The target is a four helix bundle protein from Bacteroidota.

Target sequence: MSTTPNLIVDLTFDFALKIIDYTELLESKRKFNMANQLFKSGTLVGANVSEAQGAESKDDFRHKCKIAYKEAEETEYWLKLCKQAKNYPYEEGLLENIQSIIRVLGKIIASTK

Starting nanobody, numbered sequentially along its chain: DVQLVESGGGLVQPGGSLRLSCAASGFTVGNNYTGWFRQAPGKEREFIGSIEPNTSYTFYAVSEKGRFTISRDNSKNTLYLQMNSLRPEDTAVYYCAAIAEDSPYGVFDYWGQGTLVTVSS

In silico complex, binder last:
Amino acid sequence: MSTTPNLIVDLTFDFALKIIDYTELLESKRKFNMANQLFKSGTLVGANVSEAQGAESKDDFRHKCKIAYKEAEETEYWLKLCKQAKNYPYEEGLLENIQSIIRVLGKIIASTK
Amino acid sequence: DVQLVESGGGLVQPGGSLRLSCAASGFTVGNNYTGWFRQAPGKEREFIGSIEPNTSYTFYAVSEKGRFTISRDNSKNTLYLQMNSLRPEDTAVYYCAAIAEDSPYGVFDYWGQGTLVTVSS
């Protein structure tokens, strides 16, 4: 839990809430395989960002952010599939959200070298 | 020195609209991540949304869902929050905030003093 506002913490927490809602929609449409994959990768972005707030060093922080970055790229891929897959419900805004998160994480990783 | 000054708060009836402004000096709004927060009495500060430098992409928190719009006017170096369909639970002090240039951790380093919005009959 953070009492000092941090952009990536706020973005990824909010994104995780949206992913929870969207994966419930996918389950209601019997898209269980995608719901499972997307839930895991989509919430791990924020989980790793949250863990990074407790990092023991600058290198540890950067490493945890890189893990979050990898999960964000995987999540982007799943969302691109959801957009194009036949008979899939599509949630506007999620793809753009994760792309924004990827940009912010990239900047943070570059700034902490 | 960086300074952010919010204005436009006040008393509004449920269902009404308000536009908040955040005039910035000491940095360029269009080159920095900026955003809006609010804090209701007895509550933690809540993220409303952010706007990216250069691209103007806006990210909105799920809690406001479509009632609020963030924009900026680079010629006036000012950030805006348009609030529509206001409800009593939107009563809070509203803050604009910015991330320092070259901030290595993405922390909102600069804050305005806030503007009070009261939604009441």

The structures and binding effects described here may be plausible, but all are computed, not measured.

## Round 1: Reversing a charge

What happens when the nanobody's CDR2 takes the mutation Glu52 to Lys?

Prediction: The variant ranks far lower than the starting design, our baseline. Glu52 hydrogen-bonds to target Ser100 and forms a salt bridge with Arg103. The variant cannot be placed reliably, plausibly because lysine would repel that arginine.

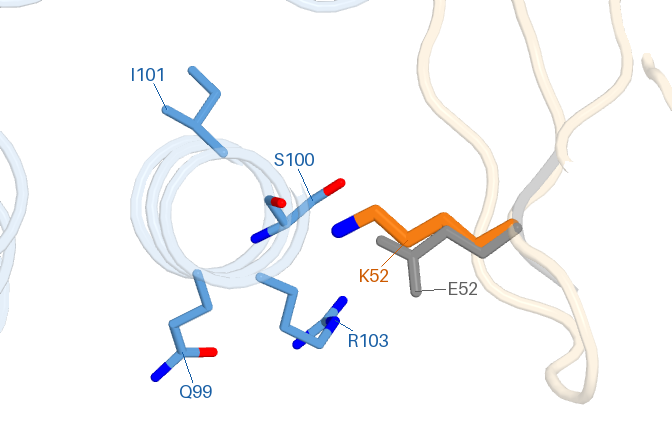
Glu52 to Lys, overlaid on the baseline pose near Ser100 and Arg103, with the old side chain gray, the new one orange and target residues blue. These views use one predicted model apiece and draw its polar contacts as dashes; the text follows the consensus of the predictions, so the two can differ.

## Round 2: Two changes in CDR2

How does the nanobody fare with Ser50 to Arg and Tyr57 to Ser?

Prediction: The pair is computed to be strongly unfavorable. Ser50 grazes target Leu7 and Leu11, while Tyr57 lies against Glu96 and Ser100 and hydrogen-bonds to Asn97. No dependable pose emerges; crowding by arginine or loss of the ring could be responsible.

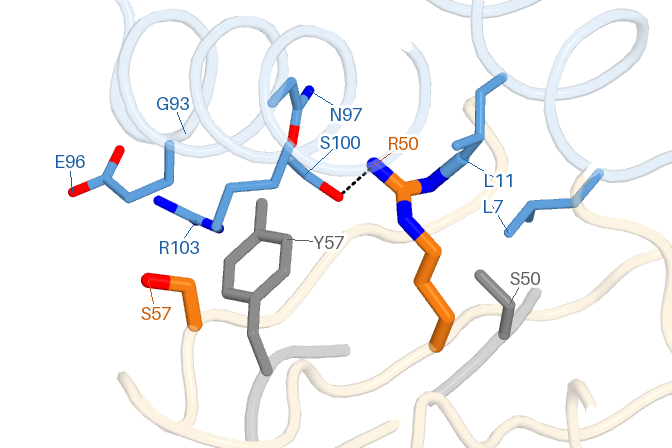
Ser50 to Arg and Tyr57 to Ser, near target Leu7, Leu11 and Asn97.

## Round 3: A loop proline

Does Pro104 to Ala in CDR3 matter?

Prediction: The ranking hardly moves, and proline stays. It only brushes target Phe61, Ile108, Ser111 and Thr112, and alanine makes no lasting contact, so there seems little to lose.

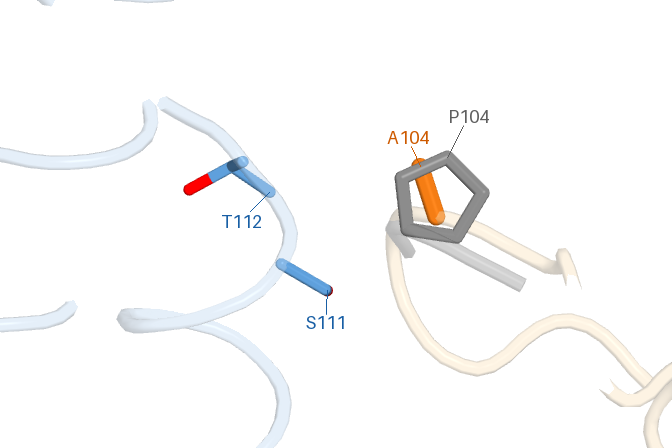
Pro104 to Ala, beside target Ser111 and Thr112.

## Round 4: Branched side chains

What about Ser50 to Leu with Phe59 to Val in the nanobody?

Prediction: The modelled interaction gets much weaker. Phe59 rests on target Leu11, Asp14, Asn97 and Ile101, a span valine probably cannot cover. Leucine also adds bulk at position 50, and the pose is too uncertain to separate the effects.

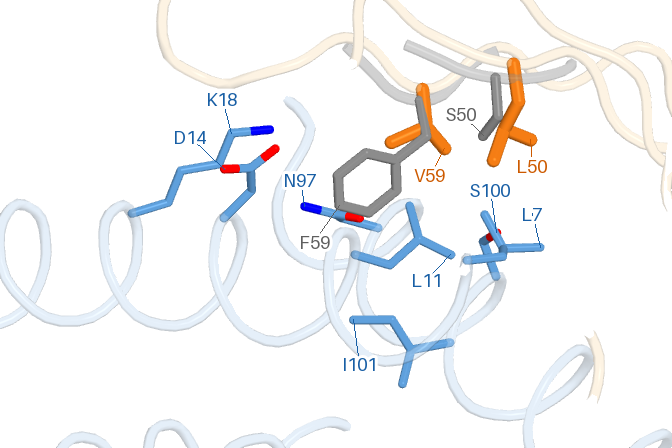
Ser50 to Leu and Phe59 to Val, near target Leu11, Asp14 and Asn97.

## Round 5: A shorter acid

Glu52 to Asp keeps the nanobody's charge, but what does length do?

Prediction: This mutation is predicted to diminish binding sharply. With no trustworthy pose the reason is a guess, but aspartate may be too short to reach target Ser100 and Arg103.

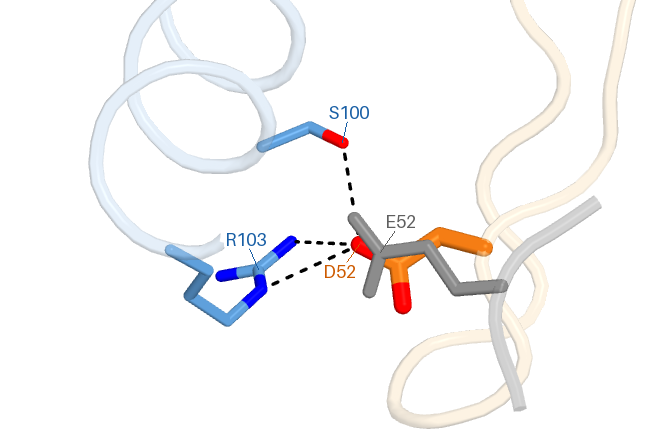
Glu52 to Asp, with target Ser100 and Arg103.

## Round 6: An amine at position 50

How does the nanobody respond to Ser50 to Lys?

Prediction: It ranks far lower. Serine's light touch on target Leu7 and Leu11 gives way to an unresolved pose. A long, charged chain probably fits badly beside these hydrophobic residues.

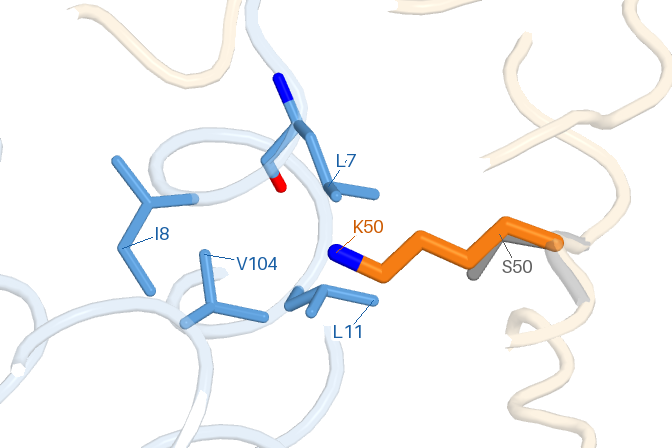
Ser50 to Lys, overlaid on the baseline pose near target Leu7 and Leu11.

## Round 7: Replacing tyrosines

What follows from Tyr33 to Trp in CDR1 plus Tyr57 to Arg in CDR2?

Prediction: Predicted affinity is much lower. Tyr33 sits against target Leu7 and Val104, where tryptophan may be too large, and Arg57 would bring positive charge toward target Arg103. The variant has no convincing placement, and neither mutation can be singled out.

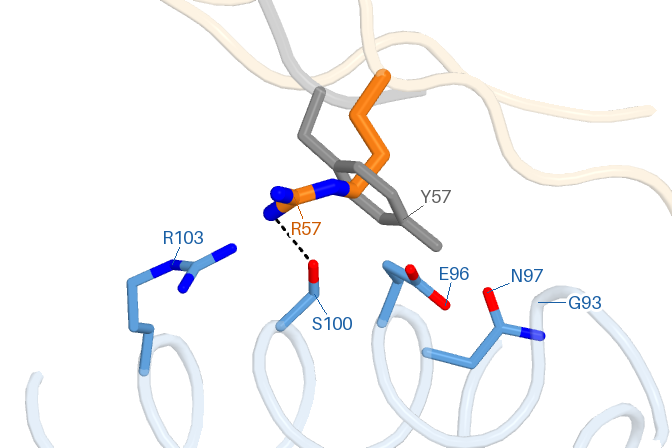
Tyr57 to Arg, near target Glu96, Asn97 and Arg103.

## Round 8: An acid in CDR3

What does Ile99 to Asp do to the nanobody?

Prediction: The change is computed to be highly unfavorable. Ile99 leans on target Leu7, whereas aspartate holds no steady contact. A carboxylate is likely a poor partner for that nonpolar surface.

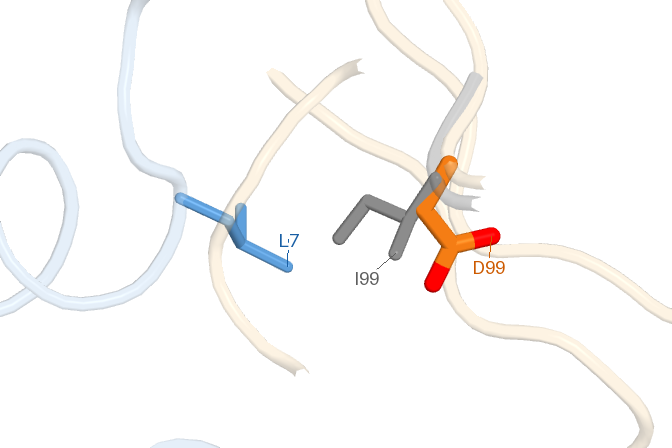
Ile99 to Asp, beside target Leu7.

## Round 9: Adding a hydroxyl

Does Phe59 to Tyr in CDR2 make a difference?

Prediction: It is predicted to boost binding and joins the baseline. The ring still meets target Leu11, Asp14 and Asn97, though no longer Ile101. New hydrogen bonds to Asp14 and the backbone of Leu11 and Phe15 probably explain the gain.

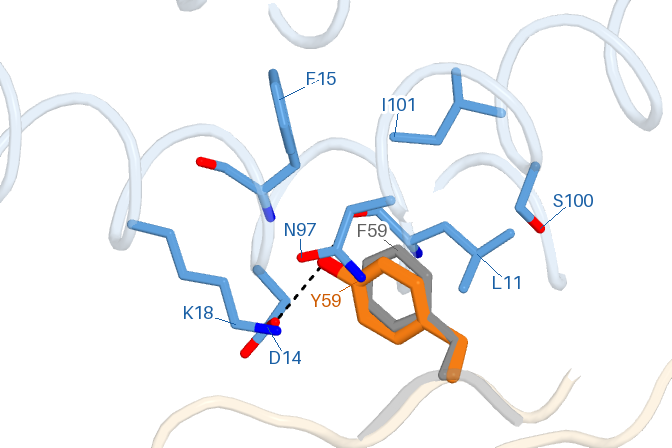
Phe59 to Tyr, among target Leu11, Asp14, Phe15 and Asn97.

## Round 10: Across two loops

How do Tyr33 to Glu and Val107 to Met affect the nanobody?

Prediction: Together they rank far below the new baseline. Tyr33 covers target Leu7 and Val104, and Val107 touches target Thr4. The variant's pose is unreliable. Charge on a hydrophobic patch is a plausible cause, but methionine may contribute.

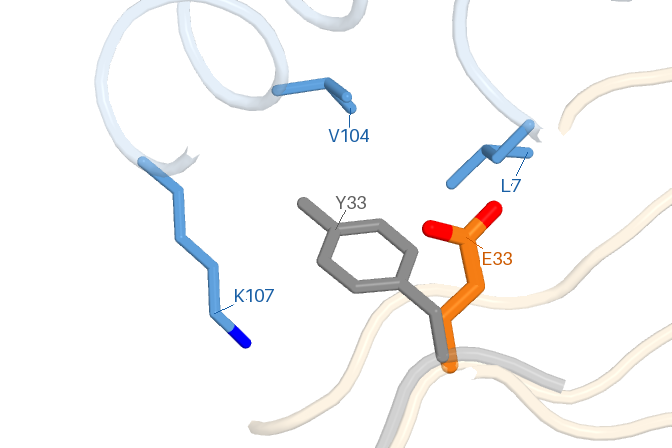
Tyr33 to Glu, overlaid on the baseline pose near target Leu7 and Val104.

## Round 11: From aromatic to basic

What comes of Tyr105 to Arg in CDR3?

Prediction: Predicted affinity is about the same, so tyrosine remains. Arginine loses contact with target Thr112 but keeps the packing against Phe61. The hydrogen bond to target Asn6 uses the nanobody's backbone and also survives, which may explain the tolerance.

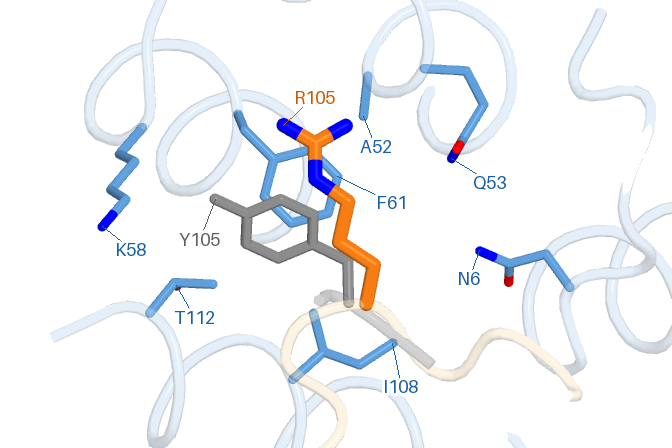
Tyr105 to Arg, near target Asn6, Phe61 and Thr112.

## Round 12: Leucine alone

What does the nanobody's Ser50 to Leu do by itself?

Prediction: The modelled interaction gets far weaker. Leucine presses against target Leu7 and Leu11, which serine only skims, and nanobody Glu52 gains packing with target Ser100. These contacts don't explain the drop, though every variant with a larger residue here ranks far lower, suggesting limited room.

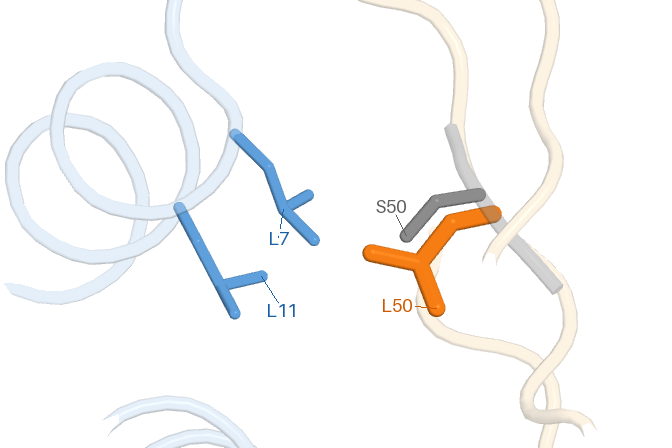
Ser50 to Leu, beside target Leu7 and Leu11.

## Round 13: Arginine and alanine

Where do Tyr57 to Arg and Gly106 to Ala leave the nanobody?

Prediction: It ranks about level, and neither is kept. Arg57 gives up tyrosine's packing and hydrogen bonds and sits near the like charge of target Arg103. Ala106 retains the backbone hydrogen bond with target Leu7 and adds contact with Ile108. That may offset a cost, or Arg57 may simply be tolerated, which would point to Trp33 in round 7.

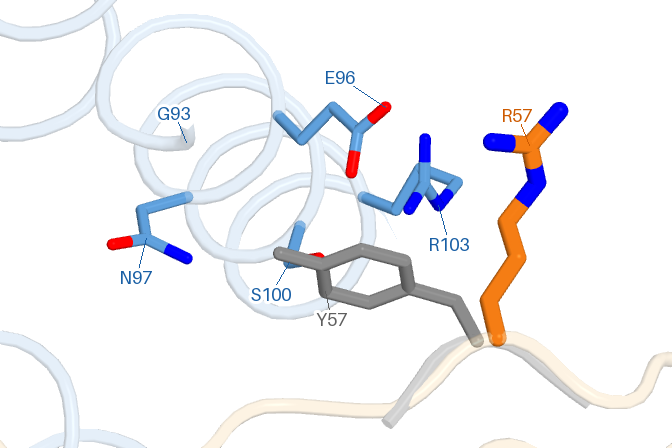
Tyr57 to Arg, with target Asn97, Ser100 and Arg103.

## Round 14: Neighbors in CDR3

What if the nanobody takes both Val107 to Asn and Phe108 to Trp?

Prediction: The pair is computed to be favorable, and both carry forward. Asn107 still touches target Thr4 and adds a hydrogen bond to Asn6. Trp108 preserves the contacts with target Pro5, Asn6 and Leu7 and hydrogen-bonds to Asp10. Nearby, nanobody Phe37 moves from target Pro5 to Asp10, and the nanobody's Gly106 backbone bonds to Asn6. The added polar contacts may help, but neither mutation is isolated.

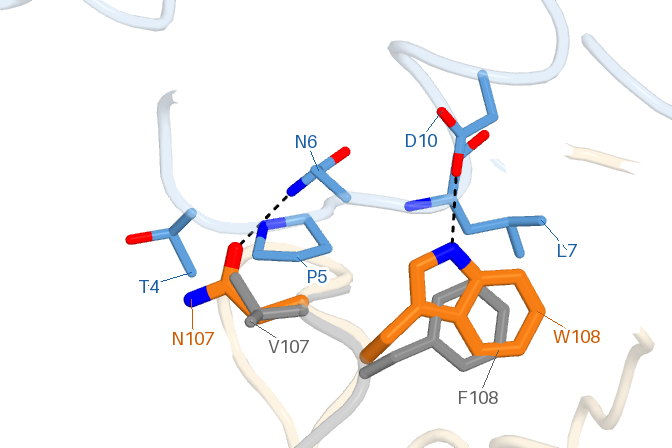
Val107 to Asn and Phe108 to Trp, near target Thr4, Pro5, Asn6 and Asp10.

## Round 15: From ring to amide

How does Tyr59 to Gln in CDR2 compare?

Prediction: Predicted affinity is far lower. Glutamine reaches target Leu11 and Asn97 but loses the Asp14 contact and tyrosine's hydrogen bonds. Polarity alone seems insufficient without a rigid ring to position it.

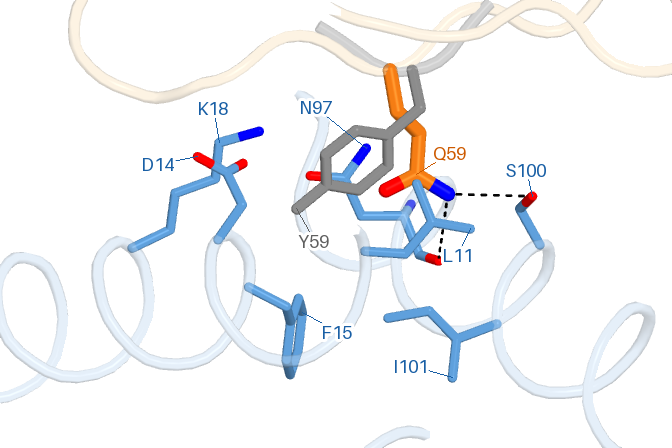
Tyr59 to Gln, among target Leu11, Asp14 and Asn97.

## Round 16: From amide to acid

Does Asn107 to Asp in CDR3 change anything?

Prediction: The modelled interaction is essentially unchanged, and asparagine stays. Both residues touch target Thr4 and hydrogen-bond to Asn6, so their shared shape may matter more than charge.

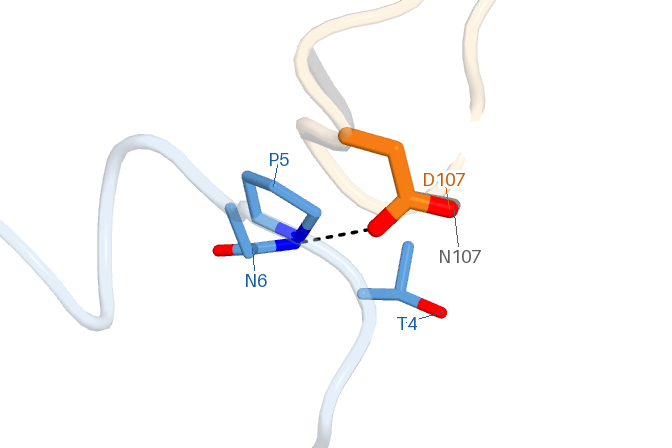
Asn107 to Asp, beside target Thr4, Pro5 and Asn6.

## Round 17: Lysine at position 108

What is the effect of the nanobody mutation Trp108 to Lys?

Prediction: The variant ranks higher and becomes the baseline. Tryptophan's contacts with target Pro5, Asn6, Leu7 and Asp10 disappear, lysine finds no stable partner, and the pose shifts. The backbone of nanobody Asn31 now hydrogen-bonds to target Lys107, nanobody Tyr33 reaches Leu11, and nanobody Phe37 trades Asp10 for Thr3. Hydrogen bonds from nanobody Tyr59 and Pro104 to target Leu11 and Ser111, respectively, are lost. The benefit presumably comes from the rearrangement, since lysine's own contacts cannot explain it.

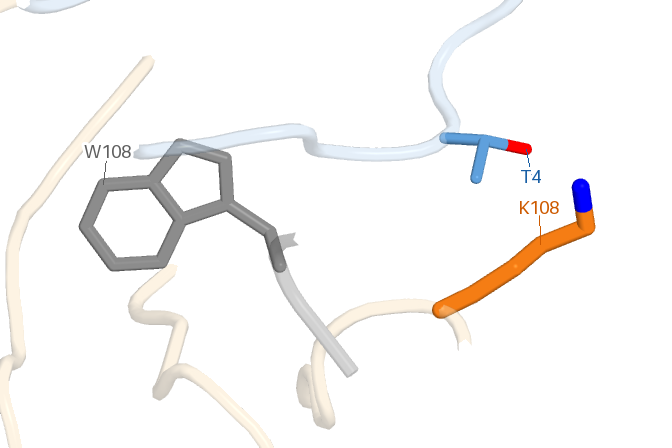
Trp108 to Lys near target Thr4, with the previous nanobody overlaid on the new pose.

## Round 18: Removing a hydroxyl

What happens with Tyr57 to Phe in CDR2?

Prediction: The mutation is computed to be roughly neutral and is not adopted. Phenylalanine lies against target Glu96, Asn97 and Ser100 just as tyrosine does, so the lost hydrogen bond to Asn97 appears dispensable.

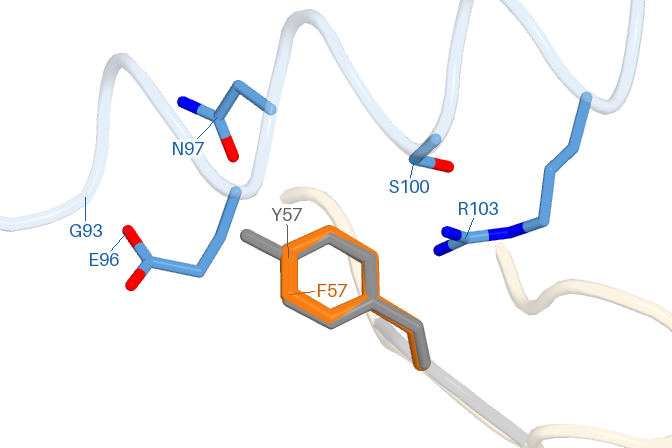
Tyr57 to Phe, near target Glu96, Asn97 and Ser100.

## What this target wants

The best design, from round 17, ranks far higher than the start and carries Phe59 to Tyr, Val107 to Asn and Phe108 to Lys.

Final sequence: DVQLVESGGGLVQPGGSLRLSCAASGFTVGNNYTGWFRQAPGKEREFIGSIEPNTSYTYYAVSEKGRFTISRDNSKNTLYLQMNSLRPEDTAVYYCAAIAEDSPYGNKDYWGQGTLVTVSS

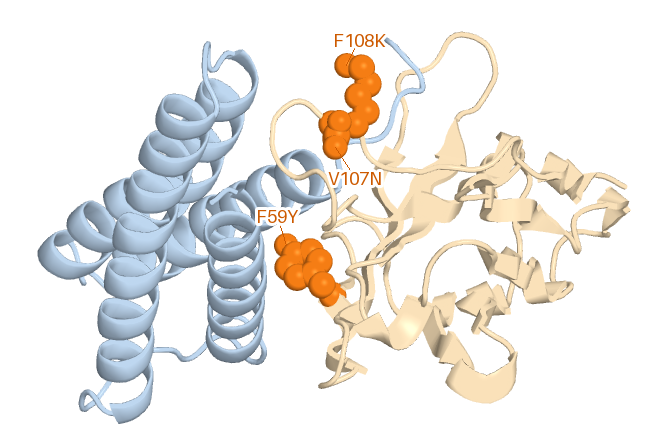
The final complex, with the target pale blue, the nanobody pale orange and side chains that differ from the start as orange spheres.

The predictions favor hydrophobic cover for target Leu7, Leu11 and Val104, supplied by nanobody Tyr33, Phe47 and Ile99, with a small serine alongside at position 50. In CDR2 they favor a full-length glutamate at 52 for target Ser100 and Arg103, and a tyrosine at 59 that both packs and hydrogen-bonds around target Asp14. The framework contributes too, with Phe37, Arg45 and Trp111 gathering around Pro5 in the target's N-terminal loop.

In CDR3, a short polar residue suits position 107, and lysine outranks tryptophan at 108, apparently by changing the pose. Nanobody positions 57, 104 and 105 tolerate some variation. The changes to avoid, by these predictions, are enlarging Ser50, shortening Glu52 or reversing its charge, removing the ring at 59, and placing charge against the target's leucine patch.